The target is a protein adenylyltransferase from an unclassified Methanoregula, and the chain used here may be only one domain of it. Enzymes of this class transfer an AMP group from ATP onto proteins.

Target sequence: MNNQPHDLPALFRTPERVTLLSIALTRHACTVQQVAGKTGISKGLASQYLALLEREGLLARRDDRTYRVIPSARTAAIKRILNIDRVMAFFKKPAWALGIGMYGSWAEGTNTEESDLDLWVFVQEPPAGTAVAETERTVSRALSVEVHLLVITREKIDGMKKNDEPFYRLFSRQSITLDGESPEAA

The binder is a minibinder of 69 residues, and its starting version served as the first parent sequence.

Starting binder sequence: SERARIRREYRQWERVYARKRKAYLRAERAARRRGGRFTPRGAQIARDYEIPFRPFSAFLRKHRPILDE

The target surface in question is mostly acidic. Glu114, Asp116, Asp118, Glu136, Glu146 and Asp164 lie along it, with His148 among them. Beside them runs a helix of mixed character, in which Glu165, Arg169 and Arg173 carry charge while Pro166, Phe167 and Leu170 offer greasy contact. In the starting model, the binder met this surface with two helices. From helix 1, Glu14 paired with Arg173, Tyr17 hydrogen-bonded to Asp164, Lys22 and Arg26 formed salt bridges with Asp118 and Asp116, and Arg29 lay against His148. From helix 2, Phe53, Phe56 and Leu60 covered Pro166, Arg64 paired with Glu165, and Asp68 paired with Arg169.

The structures and the binding outcomes below are all estimates from a prediction model; none was measured, and whether any of these designs binds is unknown. Each trial altered the parent sequence, meaning the best predicted design so far, and a variant became the new parent only if it was predicted to be better.

Trial 1 tested Arg29→His. Arg29, near the end of helix 1, rested against target His148, with Glu136 and Glu146 close by. The Arg29→His variant was predicted to be less able to bind the target, so the parent sequence was kept. His29 still touched His148. The likely reason is charge: histidine is shorter than arginine and mostly neutral, which suits an acidic neighborhood less well.

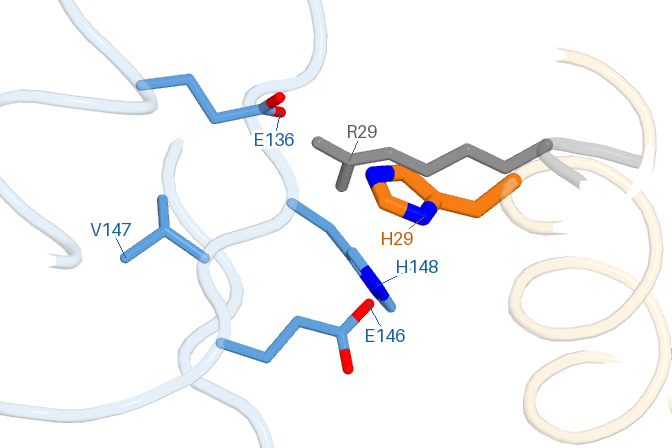
Arg29→His, with the old side chain in gray, the new one in orange and target residues Glu136, Glu146, Val147 and His148 in blue. Each close-up shows one of several predicted models, with close polar atoms joined by dashes; a bond that most other predictions lack is treated as absent in the text.

Trial 2 combined Glu14→Lys/Lys22→Ala/Arg29→Lys/Leu60→Phe. In the parent, Glu14 paired with Arg173 and touched Leu170, Lys22 paired with Asp118, Arg29 met His148, and Leu60 lay over Glu165, Pro166 and Arg169. Predicted affinity after the four swaps stood far below that of the parent, which was retained. The model did not settle on a reliable placement, so no new contacts can be read. Lysine at position 14 would set positive charge against Arg173, a plausible contributor, but the four effects cannot be separated.

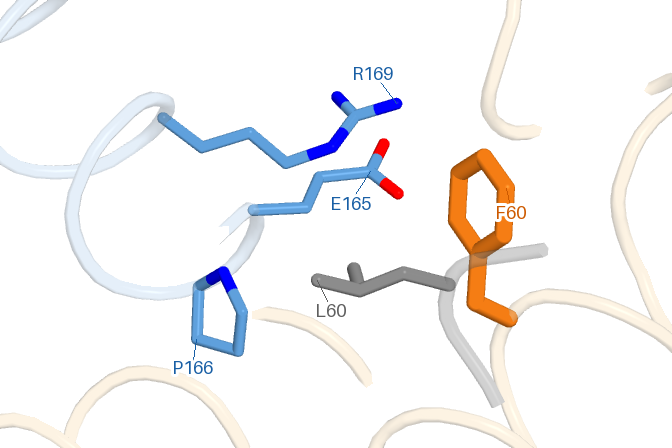
Leu60→Phe, laid onto the earlier design's pose, near target residues Glu165, Pro166 and Arg169.

Trial 3 tested Tyr49→Ser, in helix 2. Tyr49 had no lasting contact with the target. Upon this swap, the complex was predicted to form less readily, and the parent sequence stayed in place. Ser49 made no target contact either, while Arg29 now lay against Glu146. The loss may therefore have arisen within the binder, where a large aromatic side chain can support the fold in a way that a small polar one cannot.

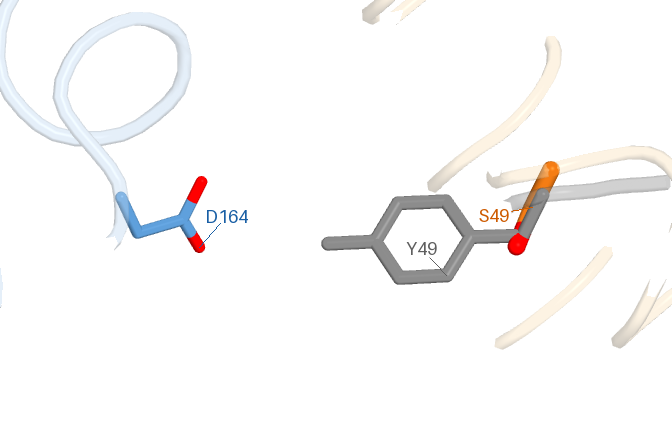
Tyr49→Ser, with target residue Asp164 drawn.

Trial 4 tested Arg26→Gln. Arg26, in helix 1, formed a salt bridge with target Asp116. With Gln26, the binder was predicted to bind the target about as tightly as before, and the parent sequence was not replaced. Gln26 made only slight contact with Asp116. Glutamine is uncharged, so the salt bridge was lost, yet the contacts do not show what made up for it.

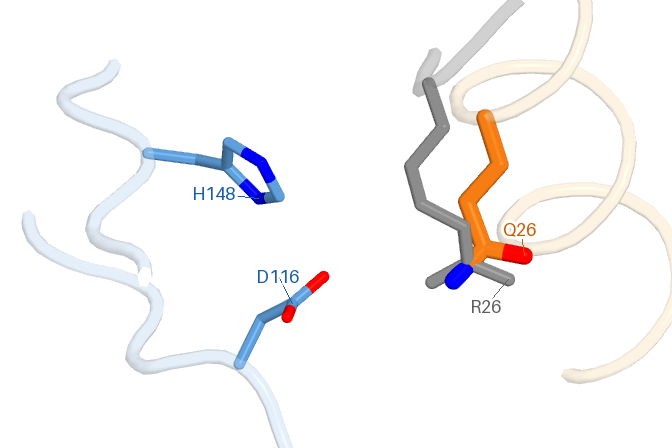
Arg26→Gln, near target residues Asp116 and His148.

Trial 5 tested Tyr10→Phe, early in helix 1. Tyr10 made only marginal contact with target Arg169. The predicted annotation for this swap was affinity-reducing, and the parent sequence was kept. No reliable pose emerged for Phe10. The swap removes just a hydroxyl group, so the loss presumably involves that group's polarity, though the contacts do not show how.

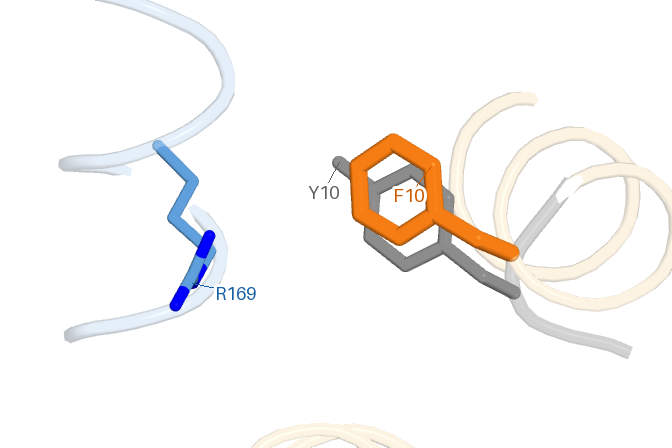
Tyr10→Phe, near target residue Arg169.

Trial 6 combined Tyr10→His/Glu14→Arg/Ala18→Phe/Arg21→Tyr, all in helix 1. Tyr10 grazed Arg169, Glu14 paired with Arg173 and touched Leu170, Ala18 also met Leu170, and Arg21 lay against Phe167. If tested, this variant would be expected to come out behind the parent sequence, which was retained. The modelled placement was too uncertain to yield contacts. Arginine at position 14 would face Arg173 with like charge, which may have contributed, but no single swap can be blamed.

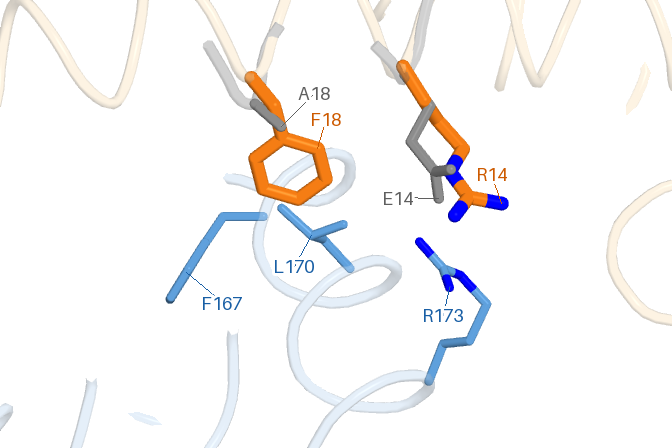
Glu14→Arg and Ala18→Phe, laid onto the earlier design's pose, near target residues Phe167, Leu170 and Arg173.

Trial 7 returned to position 29 with Arg29→Ala, removing the side chain that rested on His148. The variant was predicted to be less able to bind the target, and the parent sequence stood. Ala29 hardly reached His148, although Arg26 moved into contact with that residue. As with His29, the probable cost was a long, positively charged side chain lost from an acidic stretch.

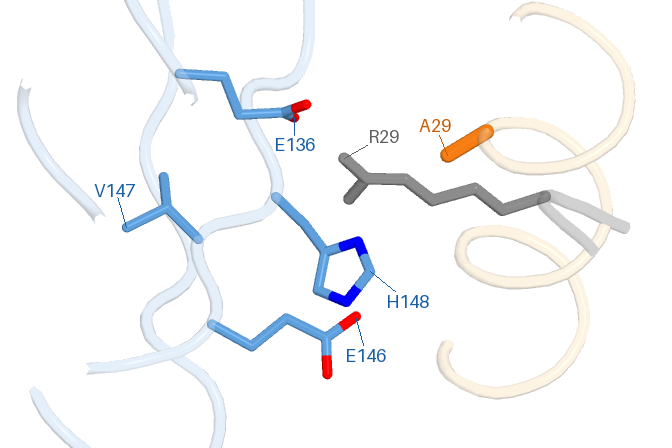
Arg29→Ala, near target residues Glu136, Glu146, Val147 and His148.

Trial 8 tested Lys22→Gln, at the middle of helix 1, where Lys22 formed a salt bridge with target Asp118. Predicted affinity after the swap stood above that of the parent, and the Gln22 variant became the new parent sequence. The side chain of Gln22 hydrogen-bonded to the backbone of Asp116 and lay against that residue. Arg26 gained a hydrogen bond to the backbone of Glu114, and Leu25 met His148. Against this, Tyr17 lost its hydrogen bond to Asp164, and Glu14 came near Glu108, a like charge. Glutamine's ability to hydrogen-bond without a charge may suit this exposed backbone better than lysine does.

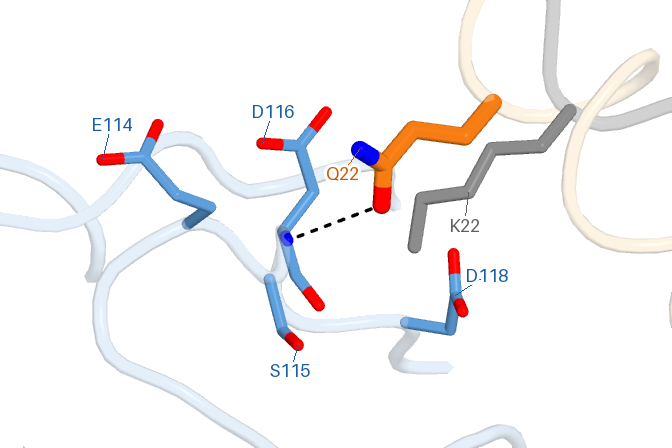
Lys22→Gln, near target residues Glu114, Ser115, Asp116 and Asp118.

Trial 9 tested Phe53→Asn, at the start of the contacting part of helix 2. In the new parent, Phe53 lay against target Asp164 and Pro166. Upon this swap, the complex was predicted to form more readily, and Asn53 was carried forward. Asn53 held no lasting target contact in this model, while Arg11 came to rest on Arg173. A polar side chain may simply be more at ease than a greasy ring beside the charged Asp164.

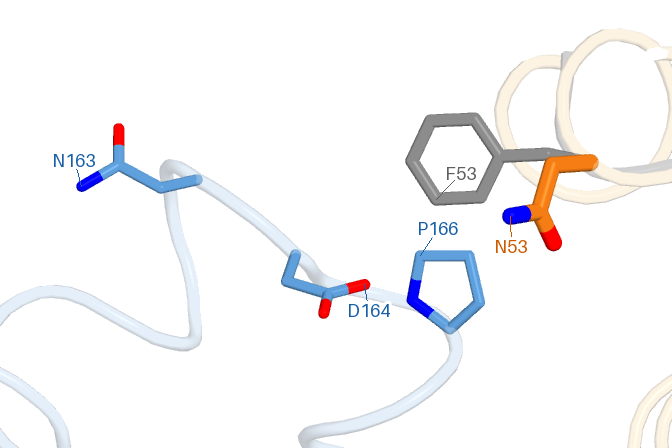
Phe53→Asn, near target residues Asn163, Asp164 and Pro166.

Trial 10 tested Tyr10→Asn. Tyr10 now lay against target Arg169. With Asn10, the binder was predicted to bind the target less tightly, and the parent sequence was unchanged. Asn10 made no steady contact, and Arg11 lost its touch on Arg173. Losing the aromatic surface over Arg169 probably mattered, but it cannot be the whole story, because Phe10 kept a ring and was also predicted to be worse.

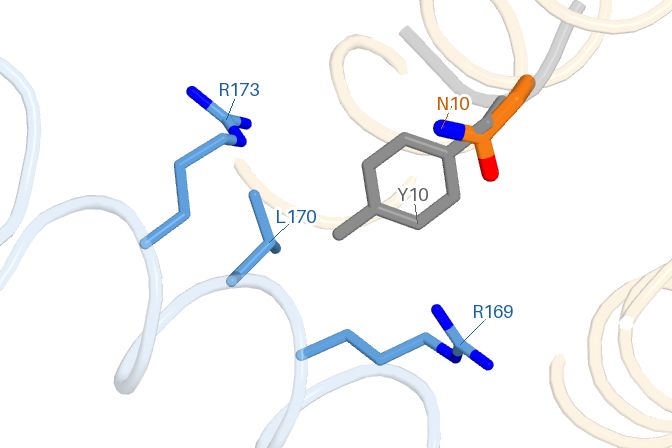
Tyr10→Asn, near target residues Arg169, Leu170 and Arg173.

Trial 11 tested Arg26→Asn. In this parent, the Arg26 side chain hydrogen-bonded to the backbone of Glu114 and formed a salt bridge with Asp116. The predicted annotation was strongly affinity-reducing, and the parent sequence was kept. Asn26 made only faint contact with Asp116. Arg29 picked up a salt bridge to Asp116, but Arg21 lost its contacts with Tyr103. Asparagine is uncharged and shorter than both arginine and glutamine, so reach may matter here as well as charge.

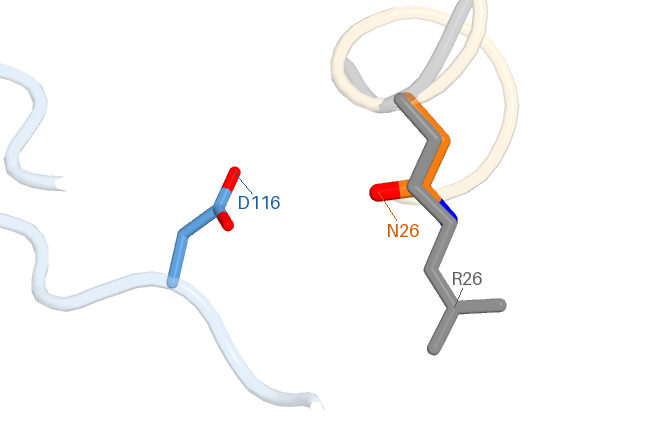
Arg26→Asn, with the old binder laid onto the new pose, near target residue Asp116.

Trial 12 tested Arg64→His, in helix 2. Arg64 formed a salt bridge with target Glu165, although it also sat near the like charge of Arg169. If tested, the variant would be expected to come out far behind the parent sequence, which was retained. The model gave no trustworthy placement for His64. A mostly neutral, shorter side chain would be a poorer partner for Glu165, which is the likely reason.

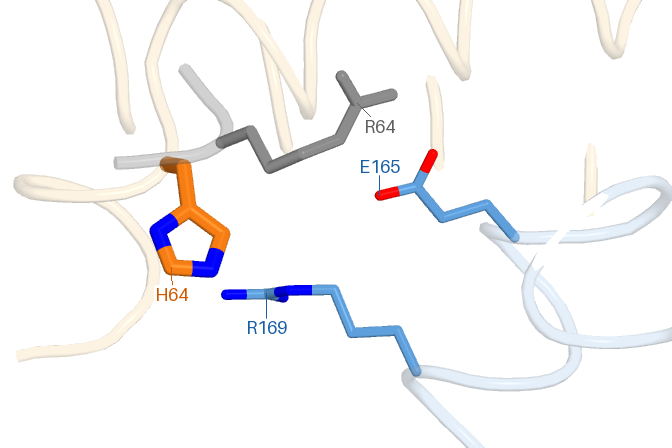
Arg64→His, near target residues Glu165 and Arg169.

Trial 13 tested Tyr49→Phe, at the helix 2 position that had no lasting target contact. The variant was predicted to be better able to bind the target, and Phe49 joined the parent sequence. Phe49 still did not touch the target, and Arg21 lost a salt bridge with Asp118. The gain is thus more likely internal: a greasier ring may steady the binder's own fold, in keeping with the poorer prediction for Ser49.

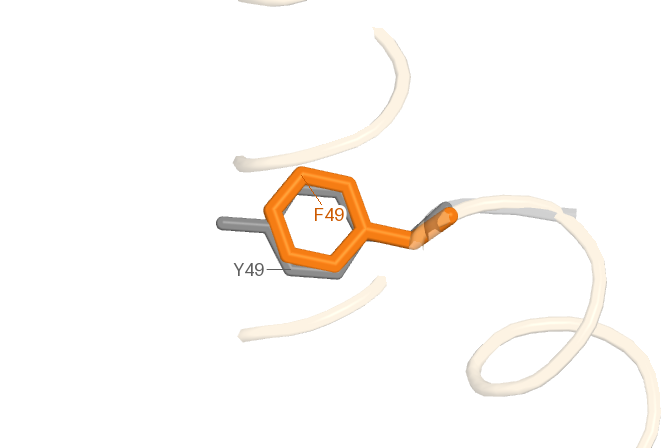
Tyr49→Phe, with no target residue close enough to be drawn.

Trial 14 tested Leu60→Ile. Leu60, in helix 2, covered target Glu165, Pro166 and Arg169. Predicted affinity after the swap stood below that of the parent, which stayed in use. Ile60 touched the same three residues, but Glu14 lost a hydrogen bond to Gln174 and Asp68 a salt bridge with Lys161. The two side chains are equal in size and greasiness, so a difference in shape, felt indirectly, is the most that can be suggested.

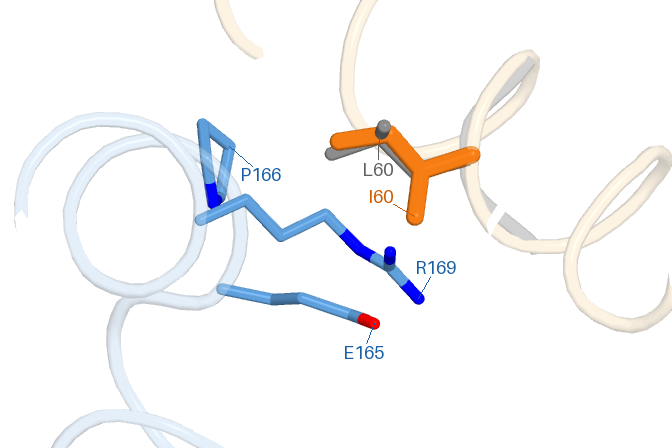
Leu60→Ile, near target residues Glu165, Pro166 and Arg169.

Trial 15 tested Pro55→Arg, in helix 2, where Pro55 made no lasting target contact. Upon this swap, the complex was predicted to form less readily, and the parent sequence was kept. Arg55 did not touch the target either. Elsewhere, Tyr17 hydrogen-bonded to the backbone of Phe167, Ala18 met Leu170, and Arg29 paired with Asp116, while Glu14 lost Gln174 and Arg21 lost Tyr103. These mixed changes do not explain the result.

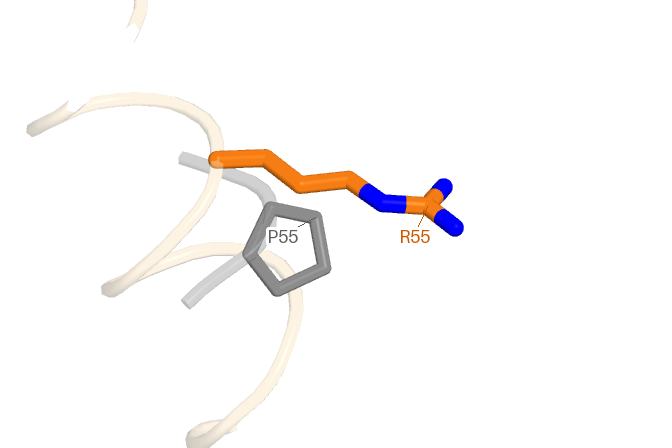
Pro55→Arg, with no target residue close enough to be drawn.

Trial 16 combined Tyr10→Ala/Glu14→Phe/Ala18→Leu/Gln22→Arg in helix 1. Tyr10 lay on Arg169. Glu14 paired with Arg173, bonded to Gln174 and touched Leu170, though near Glu108. Ala18 brushed Leu170, and Gln22 hydrogen-bonded to the backbone of Glu114 and Asp116. With all four swaps, the binder was predicted to bind the target much less tightly, and the parent sequence remained. No dependable pose was found. Phenylalanine at position 14 cannot pair with Arg173, one probable loss among several that cannot be told apart.

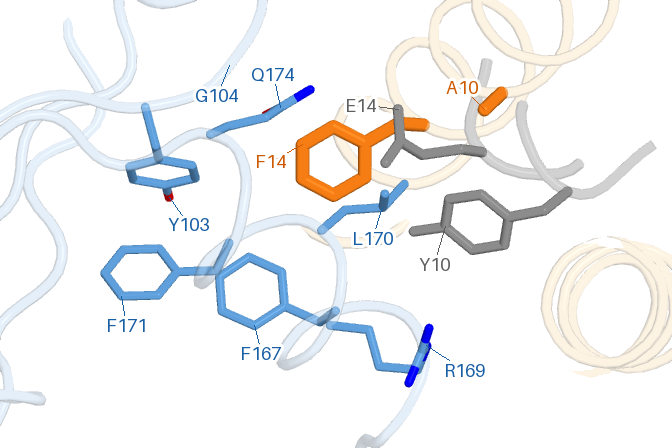
Tyr10→Ala and Glu14→Phe, near target residues Tyr103, Gly104, Phe167, Arg169, Leu170, Phe171 and Gln174.

Trial 17 combined Pro52→Tyr/Pro55→Arg/Phe56→Met/Leu60→Ile in helix 2. Pro52 and Pro55 had no steady target contact, Phe56 lay on Pro166, and Leu60 covered Glu165, Pro166 and Arg169. The predicted annotation was affinity-enhancing, and all four swaps entered the parent sequence. Met56 and Ile60 kept their predecessors' contacts, and Tyr52 and Arg55 still touched nothing on the target. Asn53 gained a hydrogen bond to Asp164 and Ser57 met Pro166, while Tyr10 lost Arg169 and Glu14 lost Gln174. The added polar contact at Asp164 may have helped, but the credit cannot be divided, since Arg55 and Ile60 had each been predicted to be worse alone.

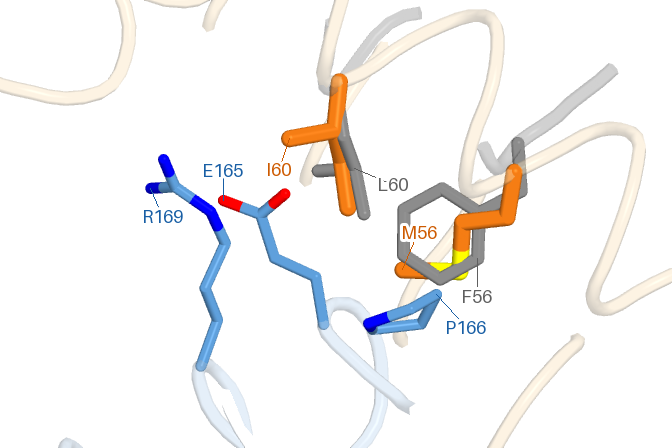
Phe56→Met and Leu60→Ile, near target residues Glu165, Pro166 and Arg169.

The variant from trial 17 was the overall best, predicted to bind far better than the starting design. It differs from that design by Lys22→Gln, Tyr49→Phe, Pro52→Tyr, Phe53→Asn, Pro55→Arg, Phe56→Met and Leu60→Ile.

Final binder sequence: SERARIRREYRQWERVYARKRQAYLRAERAARRRGGRFTPRGAQIARDFEIYNRRMSAFIRKHRPILDE

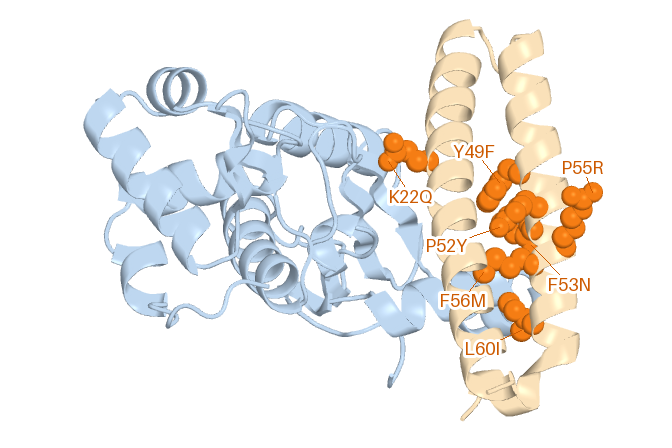
The whole final complex, with the target in pale blue, the binder in pale orange and the side chains that differ from the start as orange spheres.

For this target, the predictions favor a helix 1 that answers acid with well-placed positive charge. Position 29 wants arginine: His29 and Ala29 were both predicted to be worse, and in the final model Arg29 pairs with Glu136 and Glu146. Position 26 wants a long side chain, best kept as arginine; glutamine came out level in an early parent, but asparagine fell far behind in a later one. More positive charge is not always better, since Gln22, which hydrogen-bonds to the backbone of Glu114 and Asp116, was favored over Lys22. Glu14 is best kept opposite Arg173; lysine, arginine and phenylalanine there appeared only in poorer combinations, so the evidence is suggestive. Tyr10 is also best kept, though its contact is slim and the reason unclear.

Helix 2 wants a compact greasy patch over Pro166, flanked by charge. Met56 and Ile60 serve in the final design, but leucine against isoleucine at position 60 remains unsettled, because isoleucine was worse alone and present in the best combination. Arg64 should stay to pair with Glu165. Asn53 suits the edge near Asp164 better than phenylalanine does. Position 49 favors a greasy aromatic ring despite touching nothing on the target, a reminder that the binder's own fold may count too. The things to avoid are short or neutral replacements for Arg29 and Arg64, asparagine at position 26, and a small polar residue at position 49.